Engineer: The target is bacterial peptide deformylase: MRILTIKNKKDLSVLRQKLPFFDLSKAKKSELREVIKQMRAAMKAAPGVGLAANQVGRTERLFVAQVPKSRDSTSDEKFYAILNPKIVKLSEGKIIEEEGCLSVPETYGAVPRAEKVVLEGETLEGKKIRIKAWGLLARVFQHEVDHLDGKTFLDRTKEIYKVEADRRR

The starting antibody Fv, numbered sequentially along each chain, is: VH: QVQLVQSGAEVKKPGASVKVSCKASGYNIYYYPMNWMRQAPGQGLEWMGWILNLLRPTTYADKFQGRVTFTLDTSISTAYMELSRLRSDDTAVYYCARNIETDKSIFKYWGQGTLVTVSS VL: DVVMTQSPLSLPVTLGQPASISCRSSQSRPNPLGQPYLHWYLQKPGQSPQLLIYLASNRASGVPDRFSGSGSGTDFTLKISRVEAEDVGVYYCMQRSHPSFTFGQGTKLEIK

Here is the predicted structure of the unmutated complex.
């Protein structure tokens, strides 16, 4: 599963597409399950903490994320697969953190995001979900929903920096 | 309540290395950068760099590039700064510090400092 | 690289009198929200630095209101309206200039 980048003109066209909400009841759930499995594997192999479907050339409005649960441990992570996500509430308070993106190689920026969000969406099984998130999870949700809306972190900040010539992945 | 507790004072000879520890409590070090500063006797503060364990490059100040290494051990909530090829002008108090939650540039929480003395 | 210049470097003050410390940056470096990346720290004798003022003008939690910060662009000021004995120490301004952070030289405040 290839991750699309802004350096390729055809990839950029896909990355800039706003993905519409879709009717899960009409979707092939076995196909979506395989897509989610492949997206999770690609996210972990990169490595990354989130991946939106349009970053892998899919058109379904969904993303995956994996975020550590414990304040003192990196081994205790939670996996999210959110279909038809929508951020319905944003705190006034903002946090500035550095963000990078698998689709924006060798680049990172200082990005202001809402400290807390409320995300709504669906599980693959069709259950409605509502998640109150803060910290890293809130940032990942905002970052991934932006991708599904055809945006990257470059649209959220002018403080953009390049990784030095040291060849990092 | 955020606390940063550093390892004890060290005396080193020129050419040796030193590894200073900074144990964090009250938060998960995986989510916040750990900054390192130093202060030579009678001198001002100097930023050495920072490490963040969220796929960000470790940043070293140009002056220390190639001599300093930052590492983390998240299983024991501890950050490390190792400075190699020590010189007498590396004699300083070394500090770790963490930002406030809302801005990485604002160093709110500081360790107590670790005196490293480099003498022959 | 950014250079931070503090003035004065030594500041003897009579107890109860005001004090003022200047910090000049060689370059203006606002954050993405347009706020100055300029902060003030106090290092009391034998202690670690402590945050006083962030983003030029905001007092940190627990800092008395006799401390105030002002300025924009490249010129910043820390004021103490009435110096107390516990205010003795070295005051540093610091500015973020990606990829690094730069401290001023420090201003040593002493009671006459």
């Amino acid at each position: 599963m290839r991750i699309l980048t802004i350096k390729n003109k055809k990839d950029l066209s896909v990355l800039r597409q706003k993905l519409p909400f879709f009717d899960l009841s009409k979707a092939k759930k076995s196909e979506l399950r395989e897509v989610i499995k492949q997206m999770r594997a690609a996210m972990k192999a990169a490595p990354g903490v989130g991946l939106a479907a349009n970053q892998v050339g899919r058109t379904e409005r969904l993303f995956v994320a994996q975020v550590p649960k414990s304040r003192d441990s990196t081994s205790d992570e939670k996996f999210y697969a959110i279909l038809n996500p929508k951020i319905v509430k944003l705190s006034e308070g903002k946090i500035i953190e550095e963000e990078g993106c698998l689709s924006v190689p060798e680049t990172y920026g200082a990005v202001p995001r809402a400290e807390k969000v409320v995300l709504e969406g669906e599980t693959l099984e069709g259950k409605k979900i509502r998640i109150k998130a803060w910290g890293l999870l809130a940032r990942v949700f905002q970052h991934e929903v932006d991708h599904l809306d055809g945006k990257t972190f470059l649209d959220r900040t002018k403080e953009i920096y390049k990784v030095e010539a040291d060849r990092r992945r | 309540q955020v606390q940063l507790v550093q390892s004890g004072a060290e005396v080193k000879k020129p050419g040796a290395s030193v590894k200073v520890s900074c144990k964090a409590s009250g938060y998960n070090i995986y989510y916040y950068p750990m900054n390192w500063m130093r202060q030579a006797p009678g001198q001002g503060l100097e930023w050495m760099g920072w490490i963040l364990n969220l796929l960000r490059p470790t940043t070293y100040a140009d002056k220390f590039q190639g001599r300093v290494t930052f590492t983390l051990d998240t299983s024991i909530s501890t950050a490390y700064m190792e400075l190699s090829r020590l010189r007498s002008d590396d004699t300083a108090v070394y500090y770790c510090a963490r930002n406030i939650e809302t801005d990485k540039s604002i160093f709110k929480y500081w360790g107590q400092g670790t005196l490293v003395t480099v003498s022959s | 690289d950014v250079v931070m210049t503090q003035s004065p470097l030594s500041l003897p003050v009579t107890l109860g009198q005001p004090a003022s410390i200047s910090c000049r940056s060689s370059q203006s470096r606002p954050n993405p929200l347009g706020q100055p990346y300029l902060h003030w720290y106090l290092q009391k004798p034998g202690q670690s630095p402590q945050l006083l003022i962030y983003l030029a003008s905001n007092r940190a939690s627990g800092v008395p209101d006799r401390f105030s910060g002002s300025g924009s662009g490249t010129d910043f000021t820390l004021k103490i309206s009435r110096v107390e004995a516990e205010d003795v120490g070295v005051y540093y301004c610091m500015q973020r200039s990606h990829p690094s952070f730069t401290f001023g030289q420090g201003t040593k405040l002493e009671i006459k």

Analyst: Every structure and every effect on binding here is a computed prediction, not a measurement.

Engineer: The first trial is heavy-chain Y31I, in CDR-H1. What does it replace?

Analyst: A tyrosine that rests against target Pro68 and Leu136. The substitution is predicted to be damaging, so the starting design stays. The isoleucine cannot be placed with confidence, and its short, branched side chain may be a poor fit for the surface tyrosine covers.

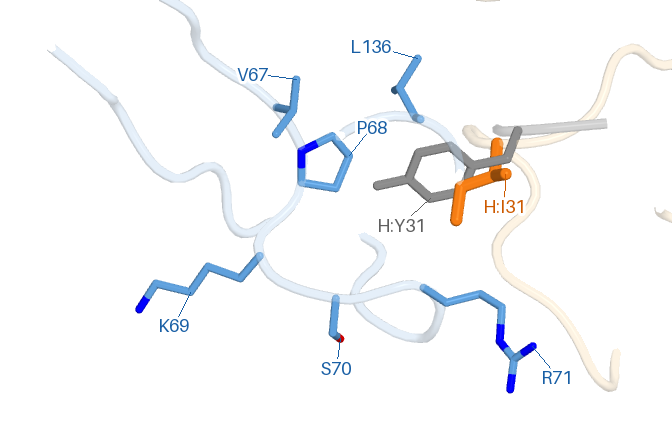
Heavy-chain Y31I near target Pro68, Arg71 and Leu136, with the old side chain gray, the new one orange and target residues blue. Only one of the repeated predictions is pictured each time, with dashes for its possible hydrogen bonds; the text counts only contacts that most of the models share.

Engineer: What about heavy-chain N53Q, in CDR-H2?

Analyst: Asn53 has no consistent contact with the target. With glutamine the modelled interaction gets stronger, and this becomes the running best. Gln53 carries the same amide on a longer arm but finds no steady partner either, so the contacts do not explain the gain.

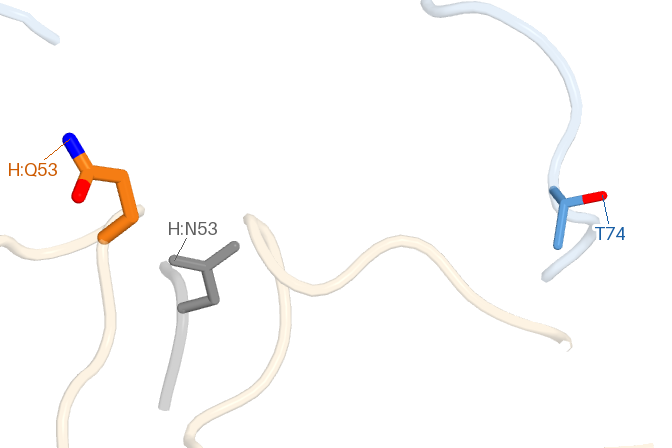
Heavy-chain N53Q, with target Thr74.

Engineer: How does light-chain P30L fare?

Analyst: Pro30, in CDR-L1, only grazes target Glu159. The substitution is predicted to be tolerated, with no real gain, and is not carried forward. Leucine brushes the same glutamate just as lightly, which may be why little changes.

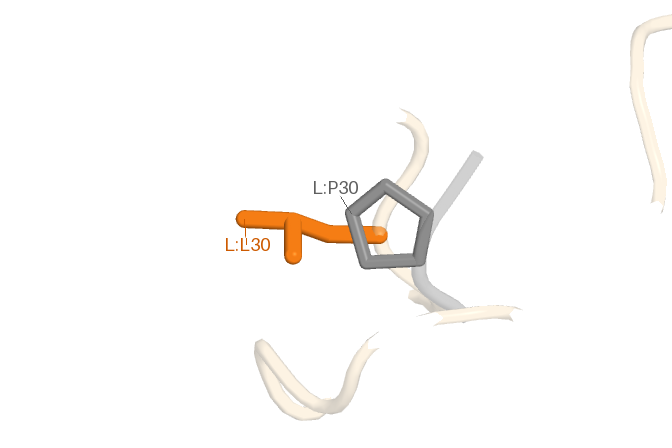
Light-chain P30L, with no target residue close enough to draw.

Engineer: Back at heavy-chain position 31, what does Y31F do?

Analyst: In the running best, Tyr31 lies against target Pro68, Glu77 and Leu136, and hydrogen bonds to Glu77. The modelled interaction gets weaker, so tyrosine stays. Phenylalanine has no reliable placement. It lacks only the hydroxyl, which suggests that this polar tip helps seat the ring.

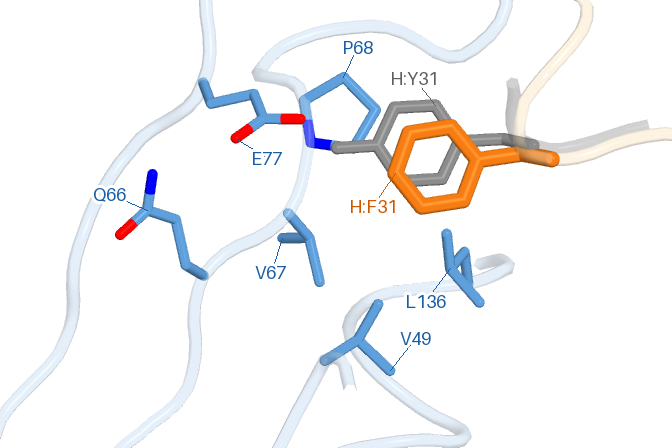
Heavy-chain Y31F, with target Pro68, Glu77 and Leu136.

Engineer: And heavy-chain Y31W?

Analyst: It replaces the same tyrosine, with the same packing and hydrogen bond. This is predicted to be severely damaging and is dropped. Where the tryptophan sits is uncertain. Its indole is bulkier and donates a hydrogen bond from a different position, so the three replacements together suggest that the site needs both tyrosine's shape and its hydroxyl.

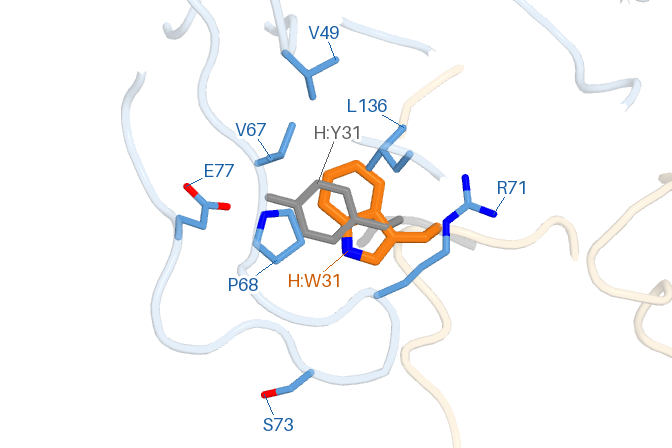
Heavy-chain Y31W, with target Pro68, Arg71, Glu77 and Leu136.

Engineer: What happens with heavy-chain P57I?

Analyst: Pro57, in CDR-H2, leans on target Tyr108. The modelled interaction gets much stronger, giving a new running best. Ile57 keeps that contact and heavy-chain Trp50 now meets Tyr108 too, although heavy-chain Tyr31 stops packing against target Glu77. A branched hydrocarbon probably covers the aromatic ring better, and removing proline's backbone constraint may let the neighbouring residues settle around it.

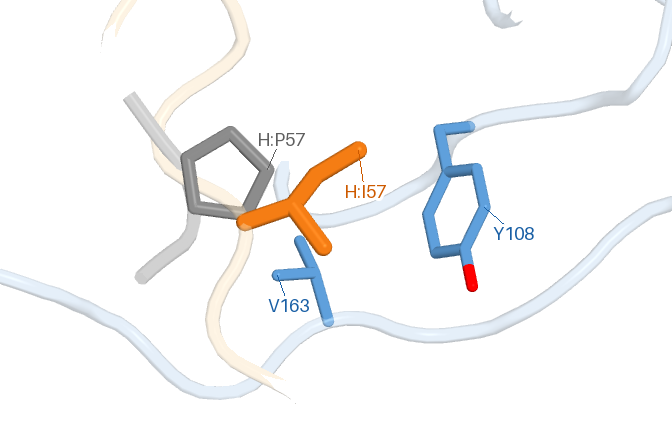
Heavy-chain P57I, with target Tyr108 and Val163.

Engineer: Heavy-chain I51K puts a charge in the same loop. What follows?

Analyst: Ile51 makes no lasting contact with the target. Lysine is predicted to be tolerated, and the running best is unchanged. It does not engage the target either, while light-chain His98 loses a hydrogen bond to target Glu98 and its packing against target Tyr108. Those two contacts apparently count for little here.

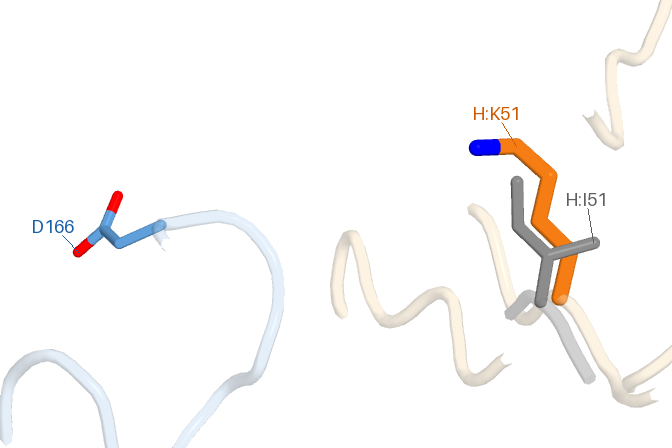
Heavy-chain I51K, with target Asp166.

Engineer: What about heavy-chain K104P, in CDR-H3?

Analyst: Lys104 lies along target Glu97 and Glu98, but its positive charge is also close to that of target Arg71. Proline is predicted to be advantageous and is kept. It touches target Ile96 as well as both glutamates. Heavy-chain Thr102 gains a backbone-to-backbone hydrogen bond with Ile96, while light-chain Pro32 loses its contact with that residue. Relief of charge repulsion and a stiffer loop could both contribute, and this trial cannot separate them.

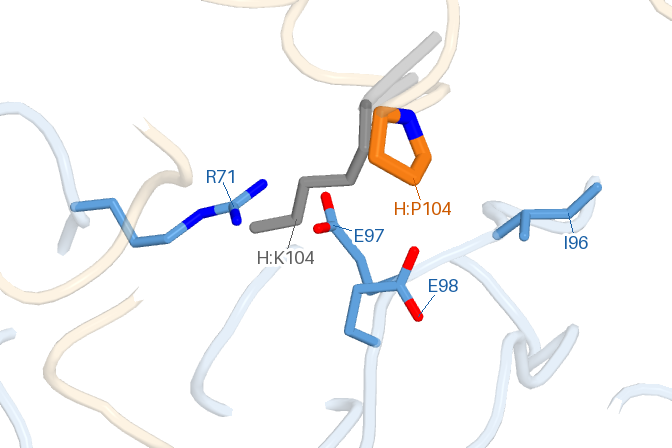
Heavy-chain K104P, with target Arg71, Ile96, Glu97 and Glu98.

Engineer: How does heavy-chain W50F compare?

Analyst: Trp50, in CDR-H2, sits against target Glu98 and Tyr108. The modelled interaction holds about level, and tryptophan is retained. The smaller ring only skims Tyr108, heavy-chain Thr102 loses its backbone bond to target Ile96, and heavy-chain Pro104 loses contact with Glu98. Light-chain His98 picks up packing against that glutamate, which may partly compensate.

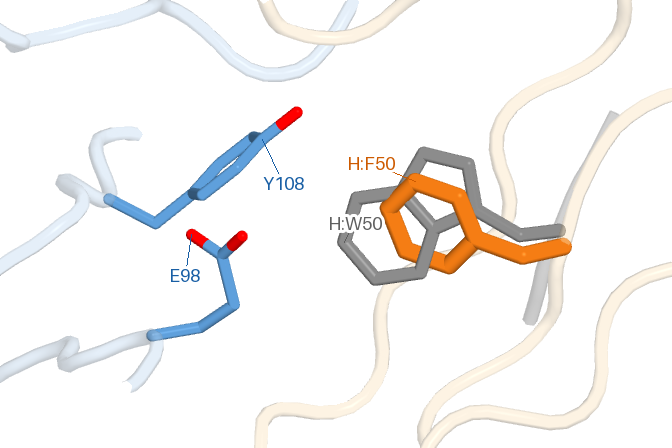
Heavy-chain W50F, with target Glu98 and Tyr108.

Engineer: And heavy-chain E101W, in CDR-H3?

Analyst: Glu101 has a backbone hydrogen bond with target Arg71 and sits near the like charge of target Asp72. Tryptophan is predicted to be tolerated but is not adopted. It rests on Arg71, while heavy-chain Tyr31 loses its own contact with that arginine. Removing a repulsion and adding a ring plausibly just offsets what is given up.

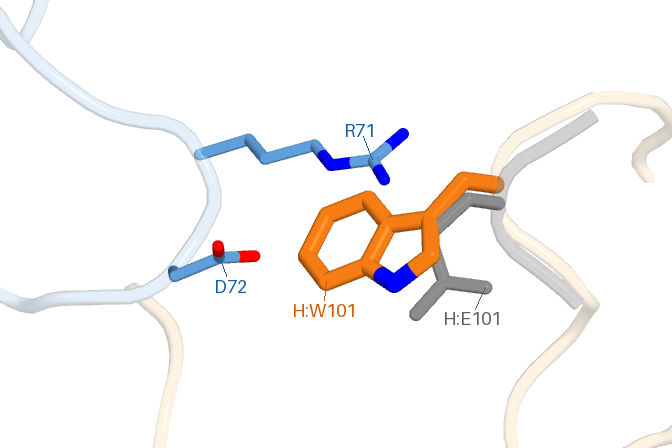
Heavy-chain E101W, with target Arg71 and Asp72.

Engineer: What does heavy-chain Y32Q do?

Analyst: Tyr32, in CDR-H1, also lies against target Arg71. There is no appreciable change in the modelled interaction, so tyrosine remains. Glutamine hardly reaches the arginine, suggesting that this ring contact adds little.

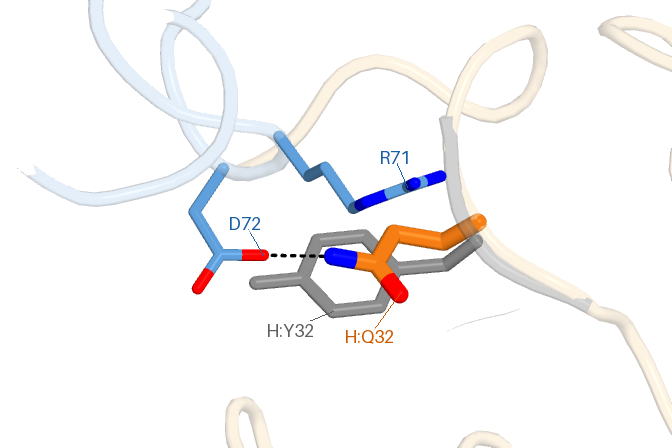
Heavy-chain Y32Q, with target Arg71 and Asp72.

Engineer: Light-chain P30L comes up again, now with heavy-chain P57I and K104P in place. What is the result?

Analyst: Pro30 still only grazes target Glu159. This time the substitution is predicted to be advantageous, and it joins the running best. Leucine's own contact remains marginal, but others shift. Light-chain Pro32 regains target Ile96, heavy-chain Leu55 gains target Tyr108, and heavy-chain Trp50 trades Tyr108 for target Tyr161. The benefit looks indirect: a freer CDR-L1 may let the antibody sit differently, in a way that pays off only with the altered heavy chain.

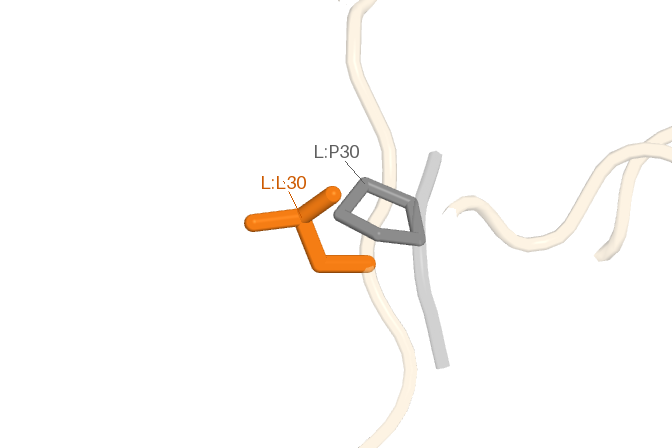
Light-chain P30L, with no target residue within drawing range.

Engineer: What about heavy-chain L55M?

Analyst: Leu55, in CDR-H2, nestles against target Glu98, Glu99 and Tyr108. With methionine the modelled interaction gets weaker, so leucine stays. Met55 touches target Glu99 and Gly100, leaving Glu98 and Tyr108, and heavy-chain Trp50 loses target Tyr161. Both side chains are hydrophobic, so leucine's compact, branched shape is probably what suits this spot.

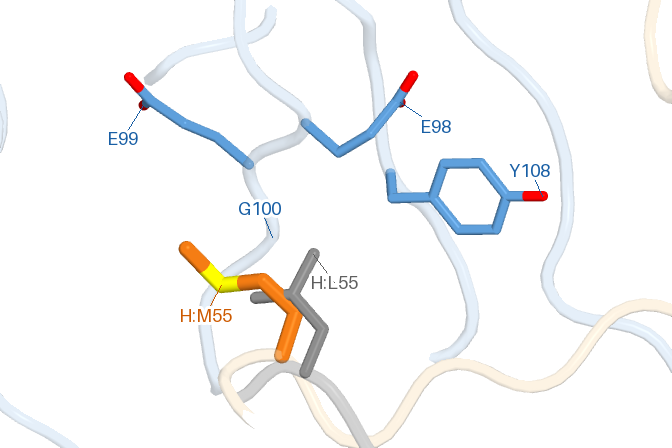
Heavy-chain L55M, with target Glu98, Glu99, Gly100 and Tyr108.

Engineer: How does heavy-chain Y32W fare?

Analyst: Tyr32 still contacts target Arg71. The larger ring is predicted to be tolerated, without displacing the running best. Tryptophan lies against the same arginine. Since glutamine makes little difference too, this position seems fairly indifferent to size and aromaticity.

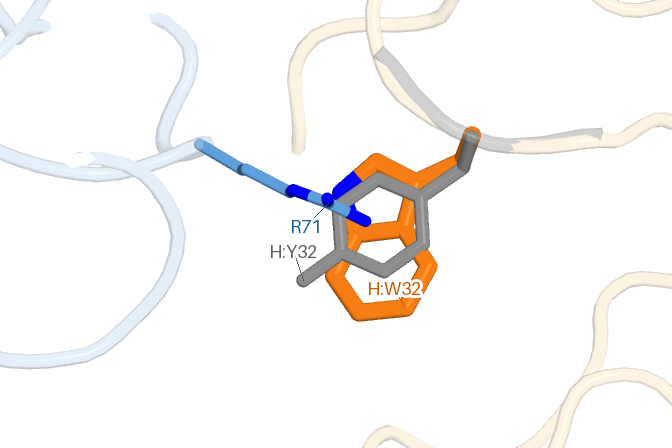
Heavy-chain Y32W, with target Arg71.

Engineer: And heavy-chain N28K, in CDR-H1?

Analyst: Asn28 touches target Ser73, and its backbone hydrogen bonds to the backbone of target Arg71. The modelled interaction stays much the same, and asparagine is kept. Lysine holds no stable contact, so those interactions are probably dispensable.

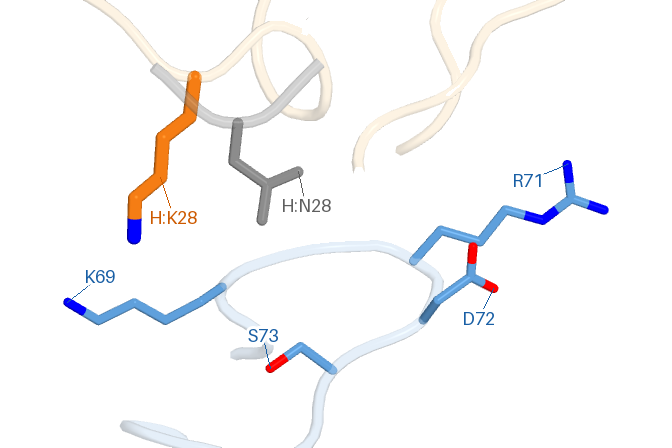
Heavy-chain N28K, with target Lys69, Arg71, Asp72 and Ser73.

Engineer: Which design is best overall?

Analyst: The one carrying heavy-chain N53Q, P57I and K104P with light-chain P30L. Its modelled interaction is much stronger than the starting design's, and its interface is predicted with confidence. Its sequence is: VH: QVQLVQSGAEVKKPGASVKVSCKASGYNIYYYPMNWMRQAPGQGLEWMGWILQLLRITTYADKFQGRVTFTLDTSISTAYMELSRLRSDDTAVYYCARNIETDPSIFKYWGQGTLVTVSS VL: DVVMTQSPLSLPVTLGQPASISCRSSQSRLNPLGQPYLHWYLQKPGQSPQLLIYLASNRASGVPDRFSGSGSGTDFTLKISRVEAEDVGVYYCMQRSHPSFTFGQGTKLEIK

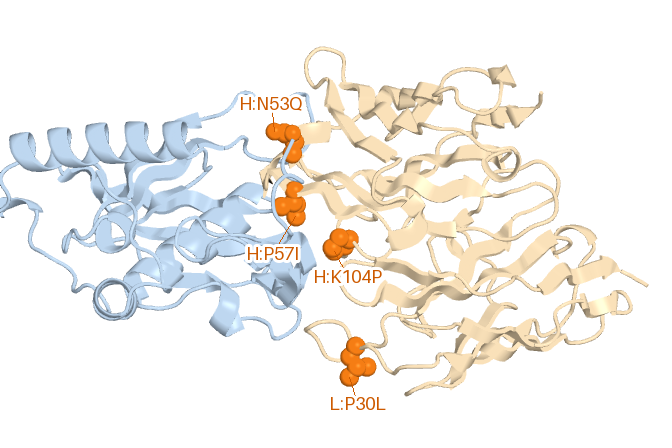
The whole final complex, with the target pale blue, the binder pale orange and side chains that differ from the start as orange spheres.

Engineer: What does this target want from a binder?

Analyst: The predictions favor tyrosine at heavy-chain 31, with its ring against target Pro68, Arg71 and Leu136 and a hydrogen bond to target Glu77. Around target Tyr108 they favor branched hydrophobic side chains, leucine at heavy-chain 55 and isoleucine at 57, the latter also reaching target Val163. Along target Ile96 to Glu98 they favor a compact, uncharged proline at heavy-chain 104, beside the backbone hydrogen bond from heavy-chain Thr102.

Light-chain Asn31, Pro32 and Leu33 gather around target Ile96, and light-chain Arg96 forms a salt bridge with target Glu98, though no trial tests these positions. Heavy-chain Gln53 and light-chain Leu30 seem to help indirectly, the leucine depending on the rest of the design. Heavy-chain 28, 32, 50, 51 and 101 accept the replacements tried without benefit.

The predictions argue against isoleucine, phenylalanine and especially tryptophan at heavy-chain 31, methionine at 55, proline at 57, and lysine at 104, where the nearby target glutamates come with a positively charged neighbour, Arg71.